The target is the bacterial sulfur carrier protein ThiS: MARLSLTINGEAHSLELETPHVESLLVALDIPSQKGVAVAVDDRVVPRSQWASTPISNGQHIEIIRATQGG

The starting binder is a 125-residue nanobody: EVQLQASGGGFVQPGGSLRLSCAASGYITEFLRIGWFRQAPGKEREFVSAINTLGGGGTYYADSVKGRFTISRDNSKNTVYLQMNSLRAEDTATYYCAPARLRGGEWTPLDGDYWGQGTQVTVSS

The predicted pose of the binder on its target:
Amino acid sequence: MARLSLTINGEAHSLELETPHVESLLVALDIPSQKGVAVAVDDRVVPRSQWASTPISNGQHIEIIRATQGG
Amino acid sequence: EVQLQASGGGFVQPGGSLRLSCAASGYITEFLRIGWFRQAPGKEREFVSAINTLGGGGTYYADSVKGRFTISRDNSKNTVYLQMNSLRAEDTATYYCAPARLRGGEWTPLDGDYWGQGTQVTVSS
Repeated sequence: MARLSLTINGEAHSLELETPHVESLLVALDIPSQKGVAVAVDDRVVPRSQWASTPISNGQHIEIIRATQGG
Repeated sequence: EVQLQASGGGFVQPGGSLRLSCAASGYITEFLRIGWFRQAPGKEREFVSAINTLGGGGTYYADSVKGRFTISRDNSKNTVYLQMNSLRAEDTATYYCAPARLRGGEWTPLDGDYWGQGTQVTVSS
């Protein structure tokens, strides 16, 4: 378990994660891993295929974006 | 490294309009947000406008341009646009586009070599 201090969608968070990677963050936040979710770390978009291998660190800014299907 | 090239500047009378384009050498969706910044001679660079590249397409404007400028994007062309209407002399500047970030209420470009020489907008004589 790793404790991280992050800014997520503009709000301060302190979280304990099994591993300090994007995928673990989404699990900890109870965010569905289904389509329509995008993640940026420090303003760079992280593709879904890289969530499990993309590290996160204290002080980073995370943006979680939900895209809707309809127009 | 993705490069963002601004174009479409020119000379225009006050009250006129111009449309700027920001063409990326790669995908604009590599970045959360793309923004326009401008710099007049002897002045510091200032934020103009930004757009989210994903999702519902949130847009952001400096107070000095709200209601006059409209930012938009076409992800299939990897291009961001800035429609500038009701131009004023104080809009005269070199305009640049870059990946943008918001920290502590301040808009700044991301660190890195993303932008070129910019495009000149000159309003009035």

Residues are numbered sequentially along each chain, not by an antibody scheme. Every structure and every effect on binding described here is predicted by computation, not measured.

The nanobody sits against a ThiS loop containing D43, R44 and V45, and the strands nearby. In its CDR1, E30 and L32 form backbone hydrogen bonds with target V45 and D43, F31 lies against R44, and R33 forms a salt bridge with D43. CDR2 rests L54 on V45, while CDR3 brings R103, L110 and Y114 to the site. Each round alters the baseline, the best design so far.

What do F31N and L32K do, given that F31 lies on target R44 and L32 nestles among A40, D43, E63 and I65? Together they are predicted to weaken binding sharply. The model finds no reliable placement for the nanobody, perhaps because polar side chains cannot replace this hydrophobic contact.

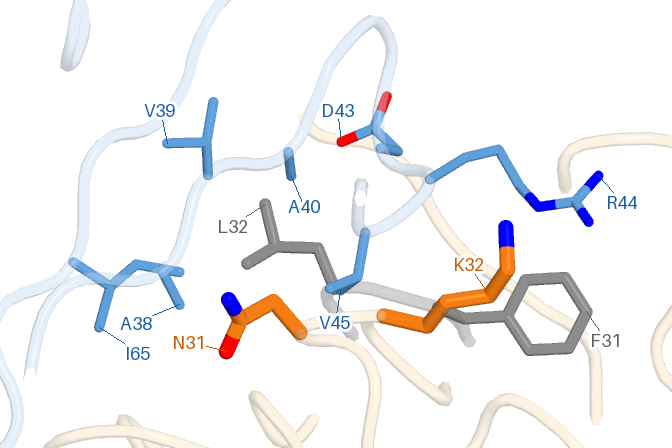
F31N and L32K overlaid on the baseline pose near target A40, D43, R44 and I65, with old side chains gray, new ones orange and target residues blue. Here and below, any dashes link polar atoms that lie close in one sampled model; the discussion ignores those that don't recur across predictions.

How does CDR3 take A100Q and L110Y, where A100 grazes target D43 and L110 rests against it? The variant underperforms badly in silico, and its position on ThiS becomes uncertain. Both side chains grow, so crowding near D43 is plausible.

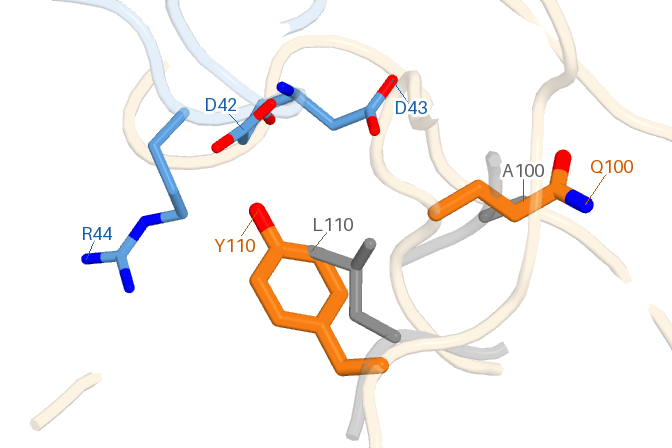
A100Q and L110Y overlaid on the baseline pose beside target D42, D43 and R44.

What about T29F and R33P, replacing a threonine that brushes target V45 and the arginine paired with D43? Predicted binding is much weaker, with no dependable binding mode. Proline removes the positive charge and may distort the backbone beside L32, though T29F could also contribute.

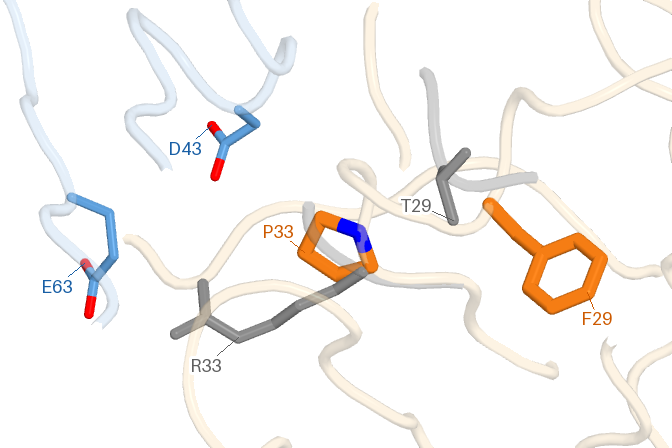
T29F and R33P overlaid on the baseline pose near target D43 and E63.

Suppose L32N changes the leucine lying on target A40 and I65, while A100K changes the alanine skimming D43? This pair falls far below the baseline in silico and yields no trustworthy pose. Lysine might seem suited to an aspartate, but any benefit may be outweighed by crowding or by losing the leucine.

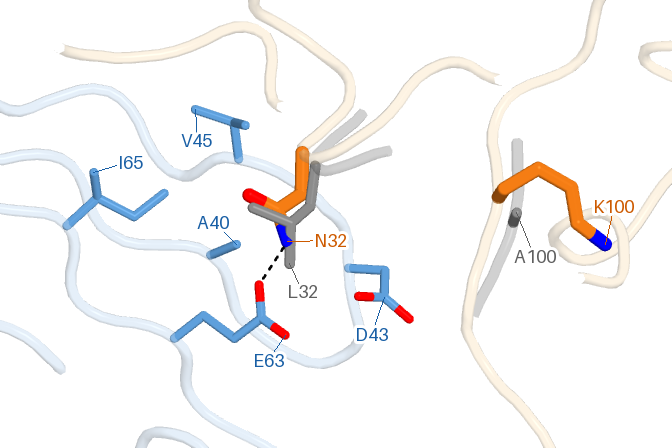
L32N and A100K with target A40, D43, V45, E63 and I65.

What follows from E30S and L110F, at the backbone bond to target V45 and the side-chain contact with D43? The substitutions are predicted to weaken binding greatly. Yet S30 keeps the bond and F110 still lies on D43, so the contacts do not explain the drop.

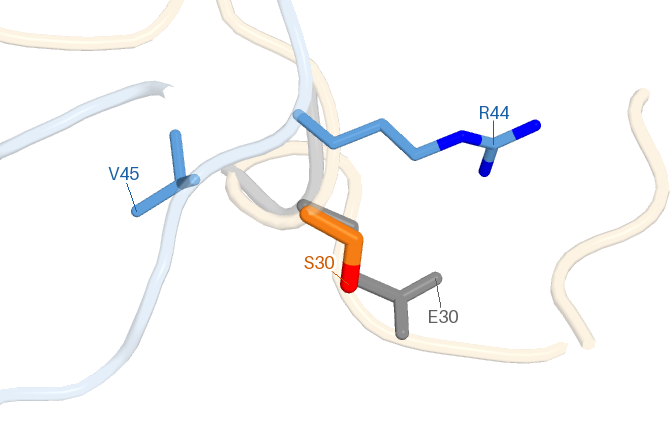
E30S beside target R44 and V45.

What does F31L do alone, exchanging the ring on target R44 for a branched side chain? It underperforms by a wide margin in silico, leaving the pose unresolved. Hydrophobicity alone seems insufficient here, and the flat aromatic face probably suits the arginine better.

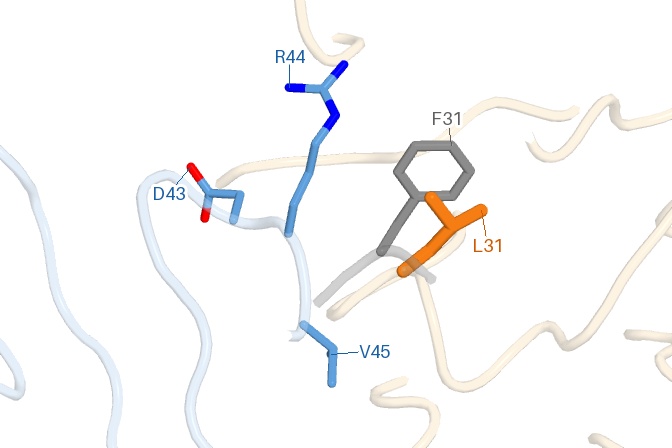
F31L beside target D43, R44 and V45.

How do T29G and E30G fare, when T29 only brushes target V45 and E30 bonds to its backbone? They are predicted to weaken binding. Both contacts persist, and binder L54 even reaches target I65. Adjacent glycines may leave CDR1 too flexible.

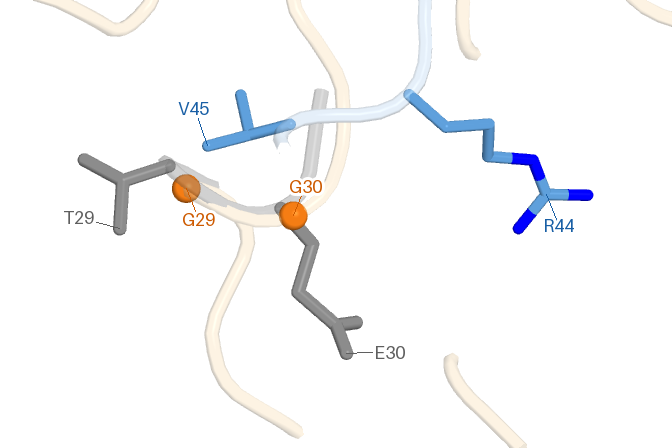
T29G and E30G near target R44 and V45.

What if L32K, at the contact with target A40 and I65, accompanies R103H, at the arginine that pairs with D43 and hydrogen-bonds to H61? Computed binding falls steeply, and no convincing complex emerges. Lysine may fit the leucine's niche poorly, while histidine is shorter than arginine and mostly uncharged, so either could be responsible.

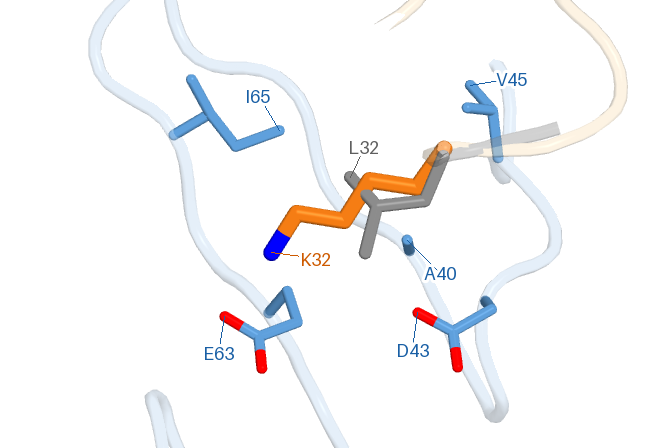
L32K among target A40, D43, V45, E63 and I65.

What comes of T29F with G58D, where T29 grazes target V45 and G58 has no lasting contact? The design underperforms in silico. F29 still only grazes V45 and D58 finds no steady partner, leaving the cause unclear.

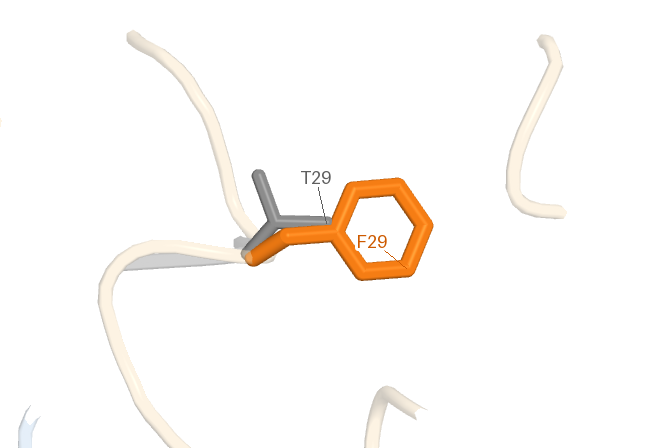
T29F, with no target residue close enough to draw.

And L54V, which shortens the CDR2 side chain resting on target V45? This substitution is predicted to strengthen binding, and it enters the baseline. V54 keeps V45 and adds target A38, suggesting that the compact valine fits this small hydrophobic patch more snugly.

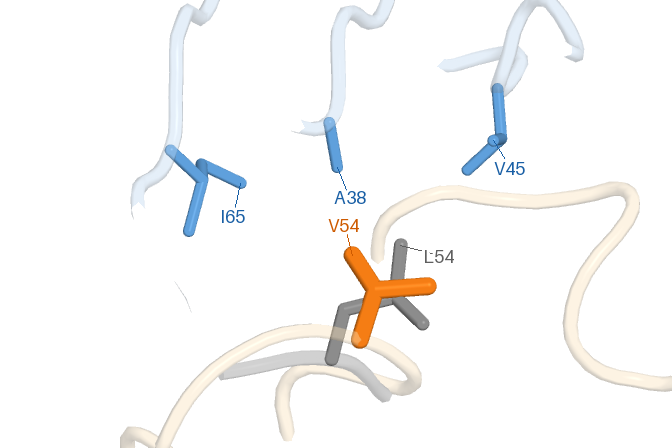
L54V with target A38, V45 and I65.

What happens with R33L and Y114V, when R33 pairs with target E63 in this baseline and Y114 hydrogen-bonds to R44? The result is a large predicted loss of binding. L33 merely brushes D43, and V114 has no stable contact. Neither can make its predecessor's polar interaction, which likely explains the loss, although their shares cannot be separated.

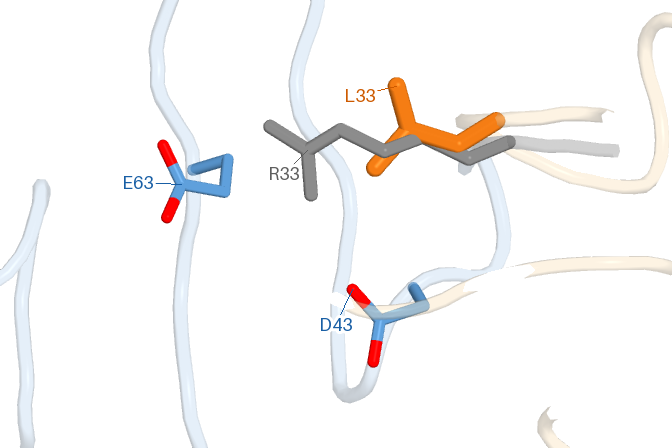
R33L near target D43 and E63.

Where do E30T and N52L lead, with E30 now salt-bridged to target R44 as well as bonded to V45, and N52 making no steady contact? The pair outperforms in silico and is carried forward. T30 retains the backbone bond but not the salt bridge, L52 has no steady partner, and the F31 contact with R44 and V54 contact with V45 drop away. The contacts therefore do not account for the gain.

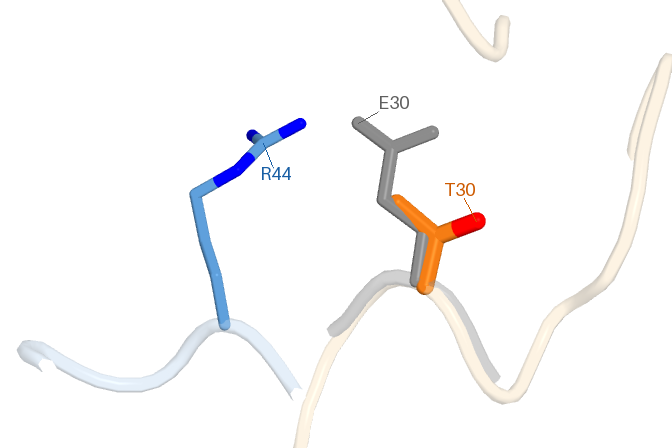
E30T beside target R44.

Does D111E matter, at a CDR3 position with no regular target contact? Predicted binding is essentially unchanged, so the baseline keeps D111. The glutamate preserves the charge and likewise does not engage ThiS.

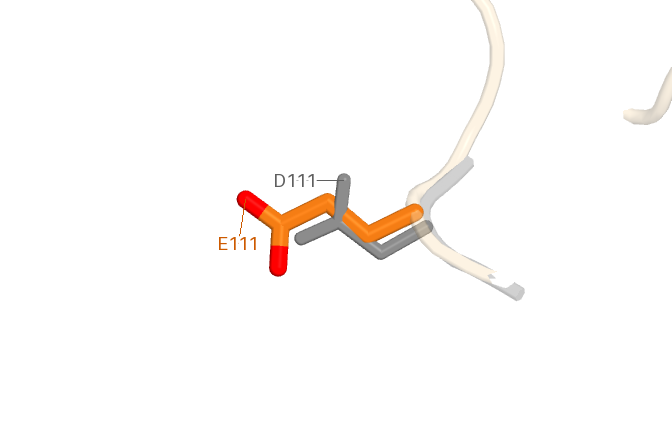
D111E, with no target residue within drawing range.

What about R101K and L110E, replacing residues that both lean on target D43? They are predicted to weaken binding. K101 stays on D43, E110 forms a salt bridge with target R44, and F31 returns to R44, but binder R33 loses its bridge to D43. An added negative charge near that aspartate may cost more than it brings.

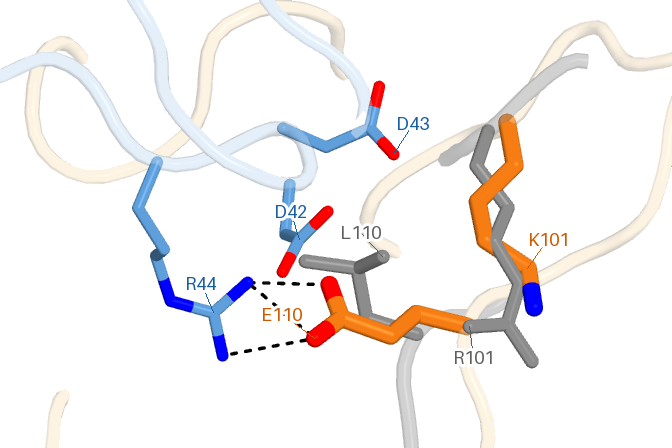
R101K and L110E with target D42, D43 and R44.

How do F31P and L32N behave, now that F31 only skims target D43, R44 and V45 while L32 presses on A40, D43, V45 and E63? The variant underperforms heavily in silico and cannot be placed with confidence. Proline may bend the backbone that pairs with ThiS, and asparagine gives up the leucine's nonpolar surface.

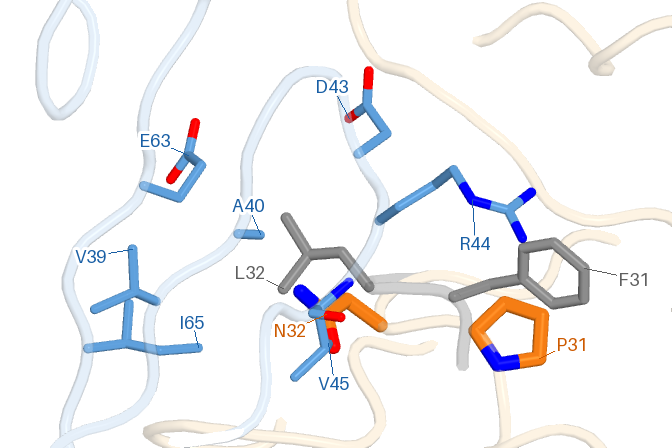
F31P and L32N overlaid on the baseline pose near target A40, D43, R44, V45 and I65.

What does A100P do to a position that lightly touches target D43? It performs about level with the baseline in silico and is not adopted. P100 makes the same faint contact, so a compact residue appears to be tolerated.

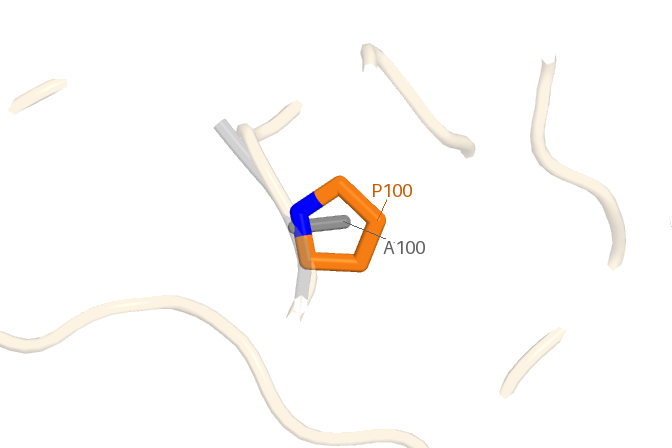
A100P, with no target residue near enough to show.

What is the effect of W107V and T108G, at CDR3 positions without lasting target contacts? The substitutions are predicted to strengthen binding and are kept. Neither new residue engages ThiS steadily, but F31 again lies on target R44. The effect may be indirect, through the shape of CDR3.

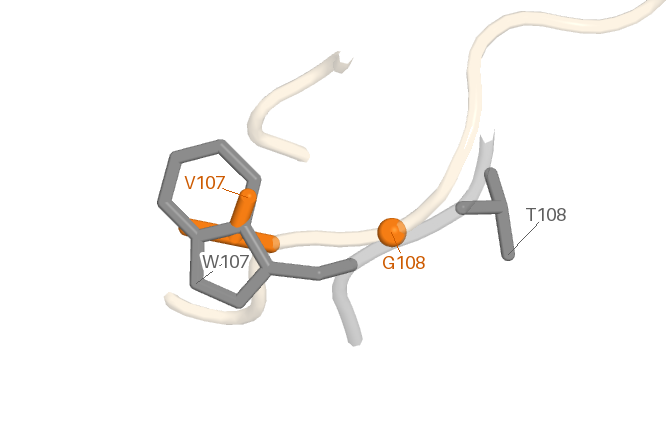
W107V and T108G, with no target residue close enough to appear.

The best design overall carries E30T, N52L, L54V, W107V and T108G, and far outperforms the start in silico: EVQLQASGGGFVQPGGSLRLSCAASGYITTFLRIGWFRQAPGKEREFVSAILTVGGGGTYYADSVKGRFTISRDNSKNTVYLQMNSLRAEDTATYYCAPARLRGGEVGPLDGDYWGQGTQVTVSS

Its interface is modelled with confidence. It retains the CDR1 backbone bonds, R33 pairs with both target D43 and E63, and framework residue E1 forms a salt bridge with target R44.

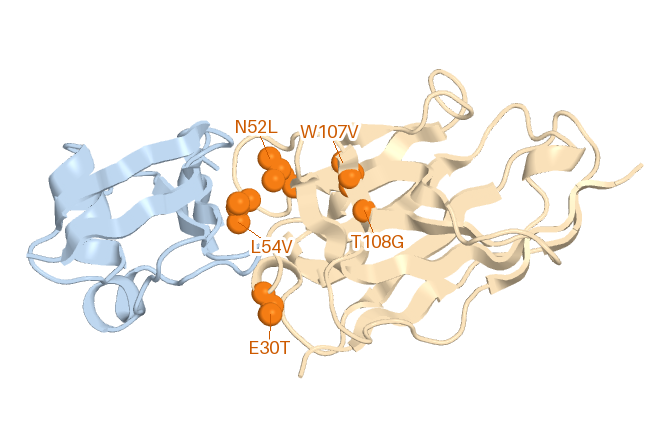
The final complex, with ThiS pale blue, the nanobody pale orange and side chains that differ from the start as orange spheres.

For this face of ThiS, the predictions favor a CDR1 whose backbone bonds to target V45 and D43 through positions 30 and 32, with an aromatic F31 against R44 and a hydrophobic L32 over A40 and I65. They favor valine over leucine at binder position 54, against target A38 and V45. The best design also keeps R33 and R103 facing the target's acidic residues, L110 on D43 and Y114 hydrogen-bonded to R44, though these were only changed in pairs.

On the same paired evidence, the predictions disfavor polar residues at binder position 32, proline at 31 or 33, glycines at both 29 and 30, long side chains at 100, and aromatic or acidic ones at 110. Positions that make no steady target contact still deserve attention, since changes there can raise computed binding.